User: The target is a recombinase family protein from Chitinophaga.

Target sequence: MKIADLYIRARCDDPARQKLMEQLQEKELEEYCIANNIKIRAKVIDNCSAGNFDRPGWSEYYDRLVSSTVWPDLILFTTWDRFTRNLENFLIVKSNLDRMQITAKAIKTNIFLEAAIRTWRSKEL

Starting nanobody, numbered sequentially along the chain: QVQLQESGGGLVQAGGSLRLSCKASGIPISRYYMTWYRQAPGKERELVALINYSGTSSTVDSVKGRFTISRDNVQNTVYLEMNNLKPEDTAVYYCNAFDERRGRDYWGQGTQVTVSS

This is the structural model for those sequences.
């Protein structure tokens, strides 16, 4: 049975709406984990922009991963723009997590990130 | 220009049902968080229900099991199905589209729902 940490990010200046936005991401991630026989270890909640990795929740969590010998198999988020909207940052973070044998995975396709990945693949060719 | 137009409000007896509609123009609702809010006279506006880009939805505890938010991306319309209505549900109901990227809200003009005992 794989073990996952959930990453949830909602940016909103209305606290009640932010709470529901977080609940929706949590619901989708929990349903995915049940459907795939994945155990949830931890949930990390952030309410900052995904344009870079200067996020208090993620930064604290990542620091604990680096200083720990107990890791999840997966870090799950609903769409890639919850984790990053920047393809360059995405590749750097993914590379670092791969070294820790942690798979970062979006459970849904995101149209913005999908378009960015297609552009990146064009430039490689 | 973004416009949200609510309809379907009215007067209903307690225990009754209503279906609110919010027709959007100027935005594709599929790219926005769509929300219903309500405001009773002399009270603060309160959130009722939210639906995300992929159609996953949630409601606040006070209406859980009674209200359902849904959307039709082809008709560019968001709905609020309200069942087992109570006098405390009396309010003006507002449709909201939230652009999370820019932190911007778009609001409709509201539709009155009145639940008599």
């Amino acid at each position: 049975m794989k073990i996952a940490d959930l990453y949830i990010r909602a940016r909103c200046d209305d606290p009640a709406r932010q709470k529901l936005m977080e609940q929706l991401q949590e619901k989708e991630l929990e349903e995915y984990c049940i459907a795939n026989n994945i155990k949830i270890r931890a949930k990390v909640i952030d309410n900052c922009s995904a344009g870079n990795f200067d996020r208090p929740g993620w930064s604290e969590y990542y620091d604990r991963l680096v200083s720990s010998t107990v890791w999840p198999d997966l870090i799950l988020f609903t769409t890639w723009d919850r984790f990053t909207r920047n393809l360059e940052n995405f590749l750097i973070v993914k590379s670092n997590l791969d070294r820790m044998q942690i798979t970062a995975k979006a459970i849904k396709t995101n149209i913005f990130l999908e378009a960015a990945i297609r552009t990146w693949r064009s430039k490689e060719l | 220009q973004v416009q949200l137009q609510e309809s379907g409000g009215g007067l209903v007896q307690a225990g009754g049902s209503l279906r609110l509609s919010c027709k959007a123009s100027g935005i594709p609702i599929s790219r926005y968080y769509m929300t219903w809010y309500r405001q009773a006279p002399g009270k603060e506006r309160e959130l009722v229900a939210l639906i995300n880009y992929s159609g996953t939805s949630s409601t606040v505890d006070s209406v859980k099991g009674r209200f359902t938010i849904s959307r039709d991306n082809v008709q560019n319309t968001v709905y609020l199905e309200m069942n087992n209505l109570k006098p405390e549900d009396t309010a003006v109901y507002y449709c909201n589209a939230f652009d999370e990227r820019r932190g911007r809200d778009y609001w409709g003009q509201g539709t009155q729902v009145t639940v008599s005992s």

All structures and binding effects here are computed estimates that only experiments could confirm.

What happens on mutating the binder's phenylalanine 98 to leucine and aspartate 105 to leucine?

Model: Predicted affinity is much lower. In the parent sequence, these CDR3 residues both meet the target's Arg17: Phe98 rests against it, Cys12 and Met21, while Asp105 forms a salt bridge. The mutant has no reliable pose. Losing charge pairing and aromatic surface may explain this, but the effects cannot be separated.

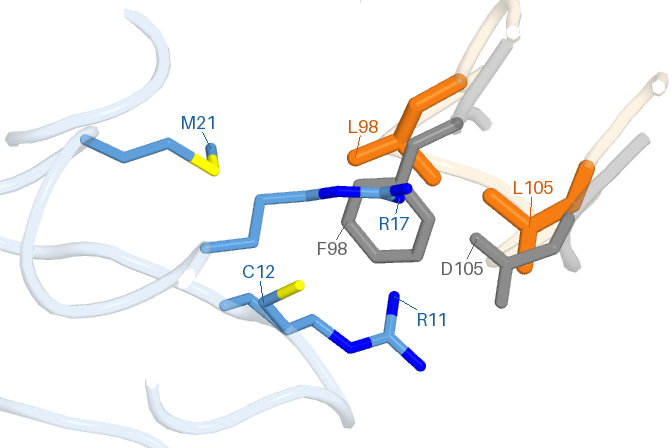
Phenylalanine 98 to leucine and aspartate 105 to leucine near Cys12, Arg17 and Met21, with old side chains gray, new ones orange and target residues blue. In every panel, a dashed line is a polar contact in that particular model; the description keeps to bonds found in a majority of the models.

User: What about asparagine 52 to leucine with threonine 56 to lysine, in CDR2?

Model: This design ranks far lower. Both original residues hydrogen-bond to the target's Glu28, and Thr56 also lies against its Lys27. Lysine might be repelled there, though no dependable placement emerges to show it.

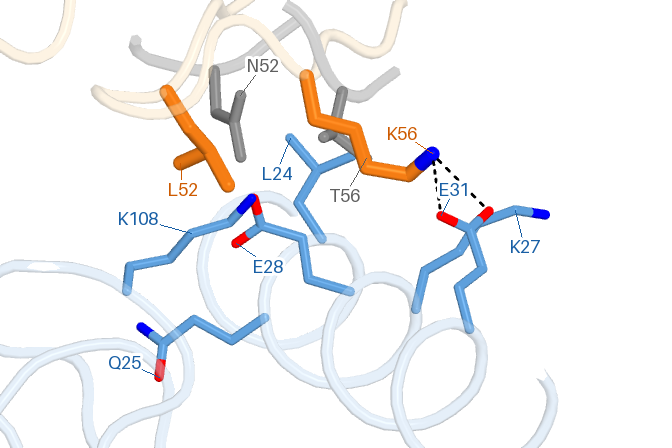
Asparagine 52 to leucine and threonine 56 to lysine beside the target's Leu24, Lys27 and Glu28.

User: And serine 58 to glycine?

Model: It is predicted to improve binding. Ser58 sits against the target's Leu24, whereas glycine only grazes Leu20 and Leu24. The binder's Thr56 now reaches Leu24, so removing a polar side chain may let CDR2 settle against this hydrophobic helix face. This becomes the parent sequence.

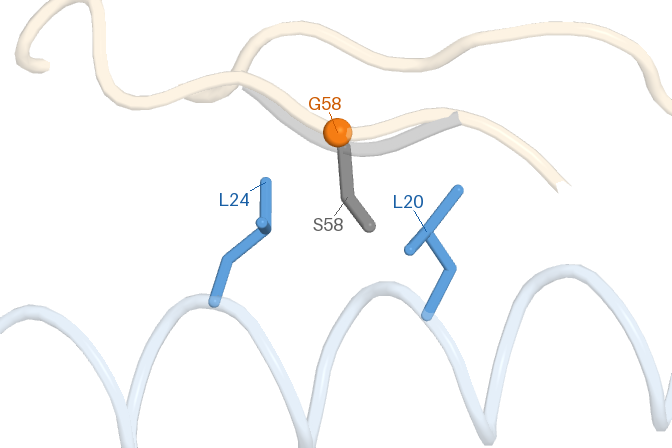
Serine 58 to glycine near the target's Leu20 and Leu24, with the old binder laid onto the new pose.

User: How do phenylalanine 98 to glutamine, glutamate 100 to threonine and glycine 103 to histidine fare?

Model: Together they give a much poorer predicted binder, with no credible pose. Glu100 normally forms a salt bridge with the target's Arg82 and hydrogen-bonds with Arg11, which Gly103 just brushes. Losing that acid among arginines is plausibly costly, but Phe98's ring disappears too.

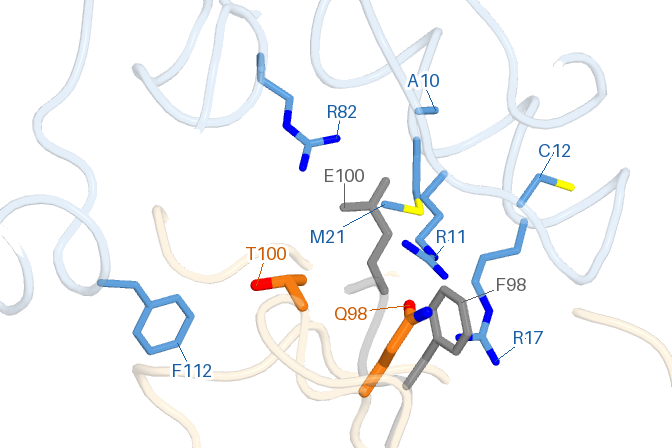
Phenylalanine 98 to glutamine and glutamate 100 to threonine near the target's Arg11, Arg17, Met21 and Arg82.

User: What does threonine 56 to tyrosine do?

Model: Predicted affinity is about unchanged. Tyrosine keeps contact with the target's Leu24, Lys27 and Glu28, but hydrogen-bonds to Glu31 instead of Glu28. The binder's Asn52 also loses its bond to Glu28, and Leu50 leaves Leu24. Gains and losses seem to cancel, and the parent sequence stays.

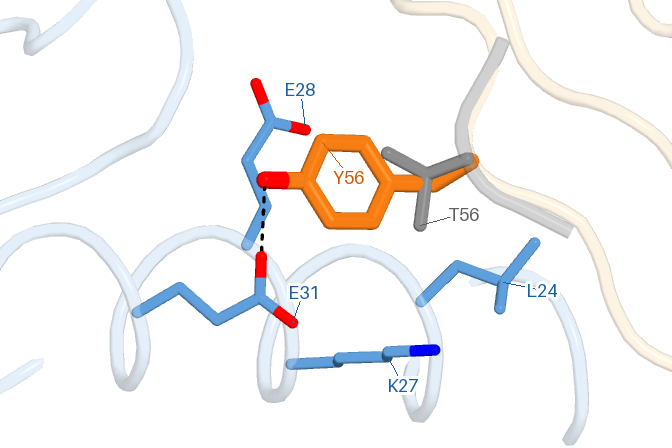
Threonine 56 to tyrosine along the target's Leu24, Lys27, Glu28 and Glu31.

User: And asparagine 52 to leucine alone?

Model: It ranks about level and is not kept. Leucine gives up the hydrogen bond to the target's Glu28 while touching Leu24 and Gln25. The binder's Tyr53 gains contact with Asp81, but Ser54 loses its bond to Lys108. This tolerance suggests that the earlier pair suffered from Lys56, or from the combination.

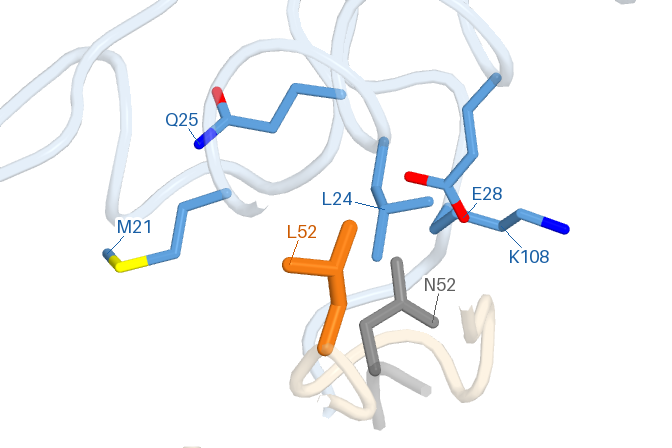
Asparagine 52 to leucine near the target's Leu24, Gln25 and Glu28.

User: What if asparagine 52 to leucine is combined with threonine 56 to tyrosine?

Model: The pair is expected to make a stronger binder. Leu52 now reaches the target's Met21 as well as Leu24 and Gln25, Tyr56 bonds to Glu31, and the binder's Tyr33 gains a hydrogen bond to Arg82. Tyr56 alone already costs Asn52 its Glu28 bond, so leucine may then add hydrophobic contact at little expense. Both mutations, neutral separately, join the parent sequence.

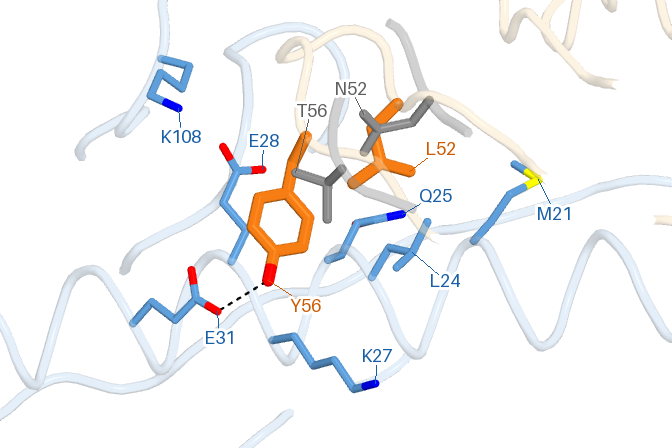
Asparagine 52 to leucine and threonine 56 to tyrosine against the target's Met21, Leu24, Gln25 and Glu31.

User: How about tyrosine 53 to glutamine, serine 54 to valine and tyrosine 56 to lysine?

Model: These are predicted to impair binding. Gln53 loses contact with the target's Asp81, and valine cannot reproduce Ser54's hydrogen bond to Glu28. The binder's Tyr33 also lets go of Arg82. Lys56 forms a salt bridge with Glu31, which apparently cannot make up for these losses.

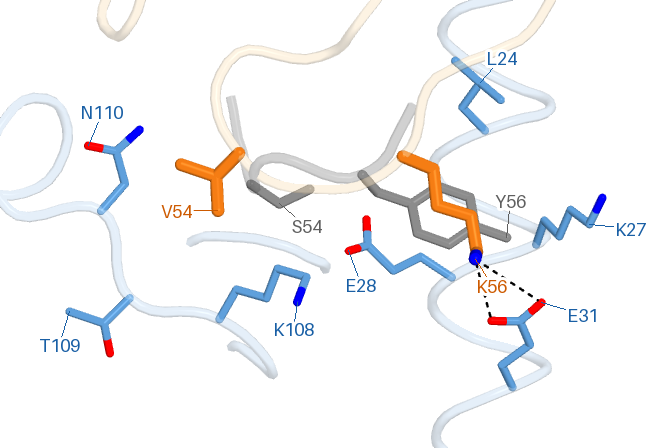
Serine 54 to valine and tyrosine 56 to lysine near the target's Glu28, Glu31 and Lys108.

User: What about serine 30 to phenylalanine with asparagine 96 to tyrosine?

Model: The design ranks lower. In CDR1, Phe30 merely repeats serine's contacts with the target's Asn110 and Phe112. Tyr96 keeps a hydrogen bond to the target's Arg17 and leans against it, but the binder's Asp105 loses its salt bridge there, perhaps crowded out by the ring.

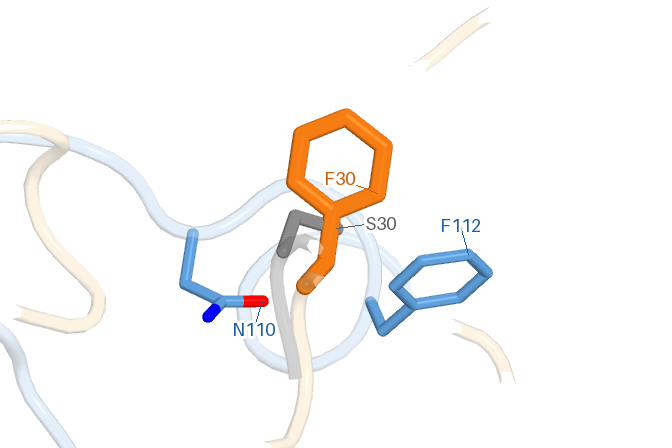
Serine 30 to phenylalanine beside the target's Asn110 and Phe112.

User: And leucine 50 to proline, serine 54 to asparagine and arginine 101 to tyrosine?

Model: A much weaker binder is expected, and its placement is uncertain. In the parent sequence, Leu50 covers the target's Arg17, Leu20 and Met21, Ser54 bonds to Glu28, and Arg101 lies against Arg85. Proline could distort the strand leading into CDR2, though the other mutations may contribute.

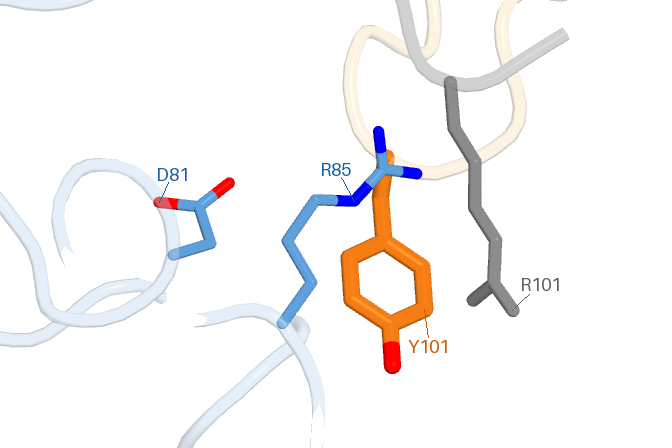
Arginine 101 to tyrosine near the target's Asp81 and Arg85.

User: What follows from leucine 52 to tyrosine?

Model: Predicted affinity is far lower. Tyrosine gains a hydrogen bond to the target's Thr78 but abandons Met21 and Leu24. Other binder residues slip too: Tyr33 from Arg82, Tyr53 from Asp81 and Tyr56 from Leu24. The ring seems too bulky for a site that accommodates asparagine or leucine.

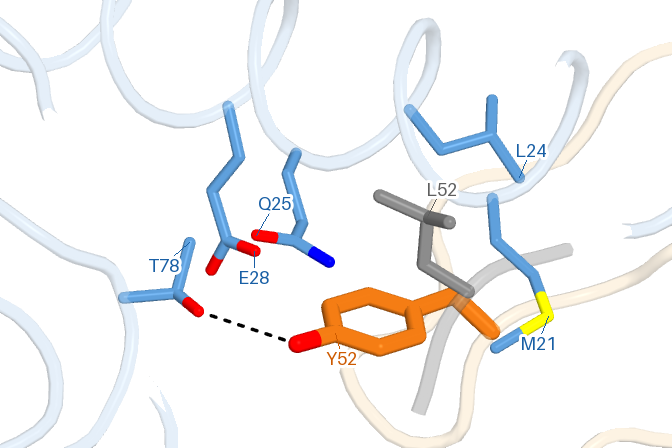
Leucine 52 to tyrosine among the target's Met21, Leu24, Gln25 and Thr78.

User: How do arginine 31 to tyrosine and serine 57 to proline compare?

Model: They leave predicted binding much the same and are not carried forward. Arg31 hardly meets the target's Phe112, while tyrosine rests on it and hydrogen-bonds to its backbone. Proline, like serine, only skims the target's Leu24. Both positions may be too peripheral to matter much.

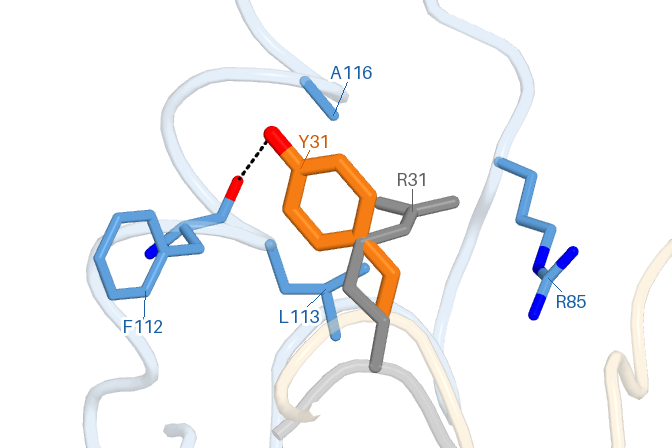
Arginine 31 to tyrosine near the target's Phe112 and Leu113.

User: What about tyrosine 53 to glutamate with glycine 58 to lysine?

Model: This is a far poorer predicted binder, without a trustworthy pose. Tyr53 lies against the target's Asp81, which could repel glutamate. Lysine also puts a long, charged chain where glycine skirts the target's Leu20 and Leu24. Either could be responsible.

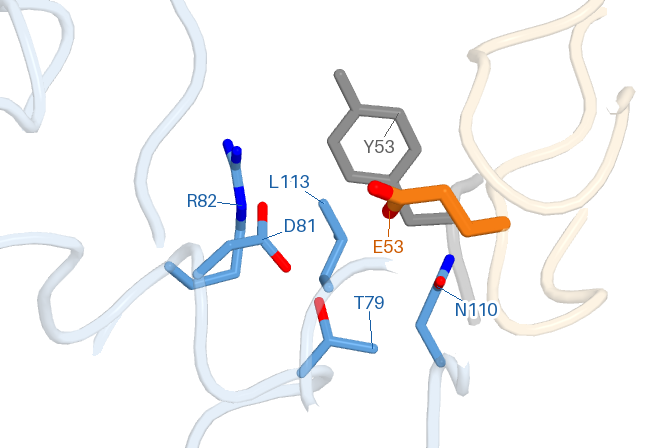
Tyrosine 53 to glutamate near the target's Asp81 and Leu113, with the variant laid onto the earlier design's pose.

User: And tyrosine 53 to threonine, arginine 101 to tryptophan and aspartate 105 to tyrosine?

Model: The combination is predicted to impair binding. Thr53 scarcely reaches the target's Asp81, and Tyr105 trades the Arg17 salt bridge for a hydrogen bond to Asp13. Trp101 removes a positive charge beside the target's Arg85 but loses the backbone bond to Arg11. The lost contacts probably outweigh any relief of repulsion.

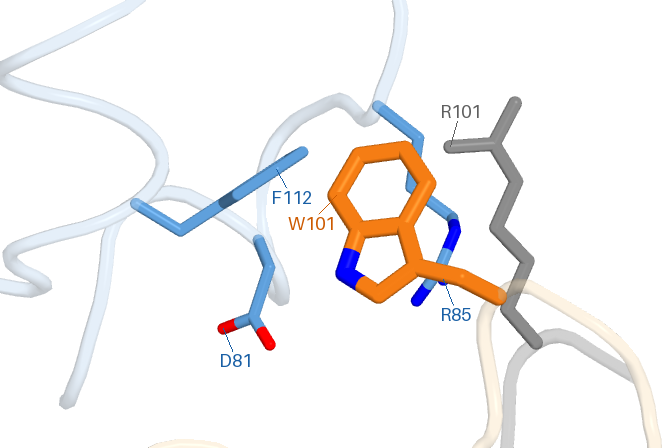
Arginine 101 to tryptophan beside the target's Arg85.

User: What do tyrosine 53 to lysine, phenylalanine 98 to aspartate and arginine 101 to aspartate do?

Model: Predicted affinity is higher, and all are kept. Lys53 forms a salt bridge with the target's Asp81, where tyrosine simply rested. Asp98 gives up contact with Cys12 but pairs with Arg11, and Asp101 replaces a like charge beside Arg85. The binder's Glu100 gains a salt bridge to Arg17, although Tyr37 and Asn96 lose their bonds to it. Better charge matching is the likely reason, but no mutation can be credited alone.

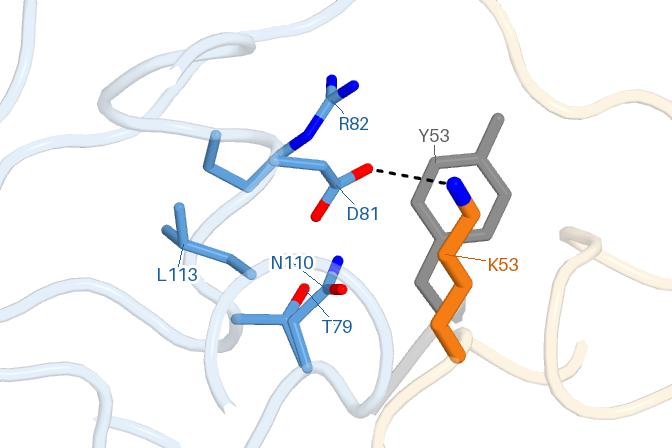
Tyrosine 53 to lysine near the target's Asp81 and Arg82.

User: Which design is best overall, and what does this target want?

Model: The design with Leu52, Lys53, Tyr56, Gly58, Asp98 and Asp101 ranks highest, far above the start, with a confidently modelled interface.

Final sequence: QVQLQESGGGLVQAGGSLRLSCKASGIPISRYYMTWYRQAPGKERELVALILKSGYSGTVDSVKGRFTISRDNVQNTVYLEMNNLKPEDTAVYYCNADDEDRGRDYWGQGTQVTVSS

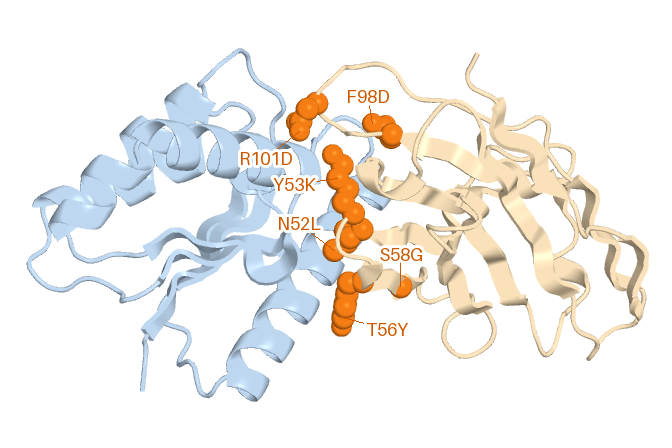
The final complex, with the target pale blue, the binder pale orange and side chains that differ from the start as orange spheres.

The predictions favor hydrophobic cover for the target's Leu20, Met21 and Leu24, supplied by the binder's Leu47, Leu50 and Leu52, with glycine at 58. Leucine 52 helps when partnered by Tyr56, which reaches the target's Glu31. The binder's Ser54 supplies a hydrogen bond to Glu28, and Tyr33 bonds to Asp81 and Arg82.

They also favor complementary charges: acids at binder positions 98, 100 and 101 facing the target's Arg11, Arg17, Arg82 and Arg85, and lysine at 53 facing Asp81.

The clearest thing to avoid is a bulky ring such as tyrosine at 52. On evidence from combined mutations only, the predictions also disfavor proline at 50, an acid at 53, lysine at 56 or 58, and removing the acid at 100 or 105.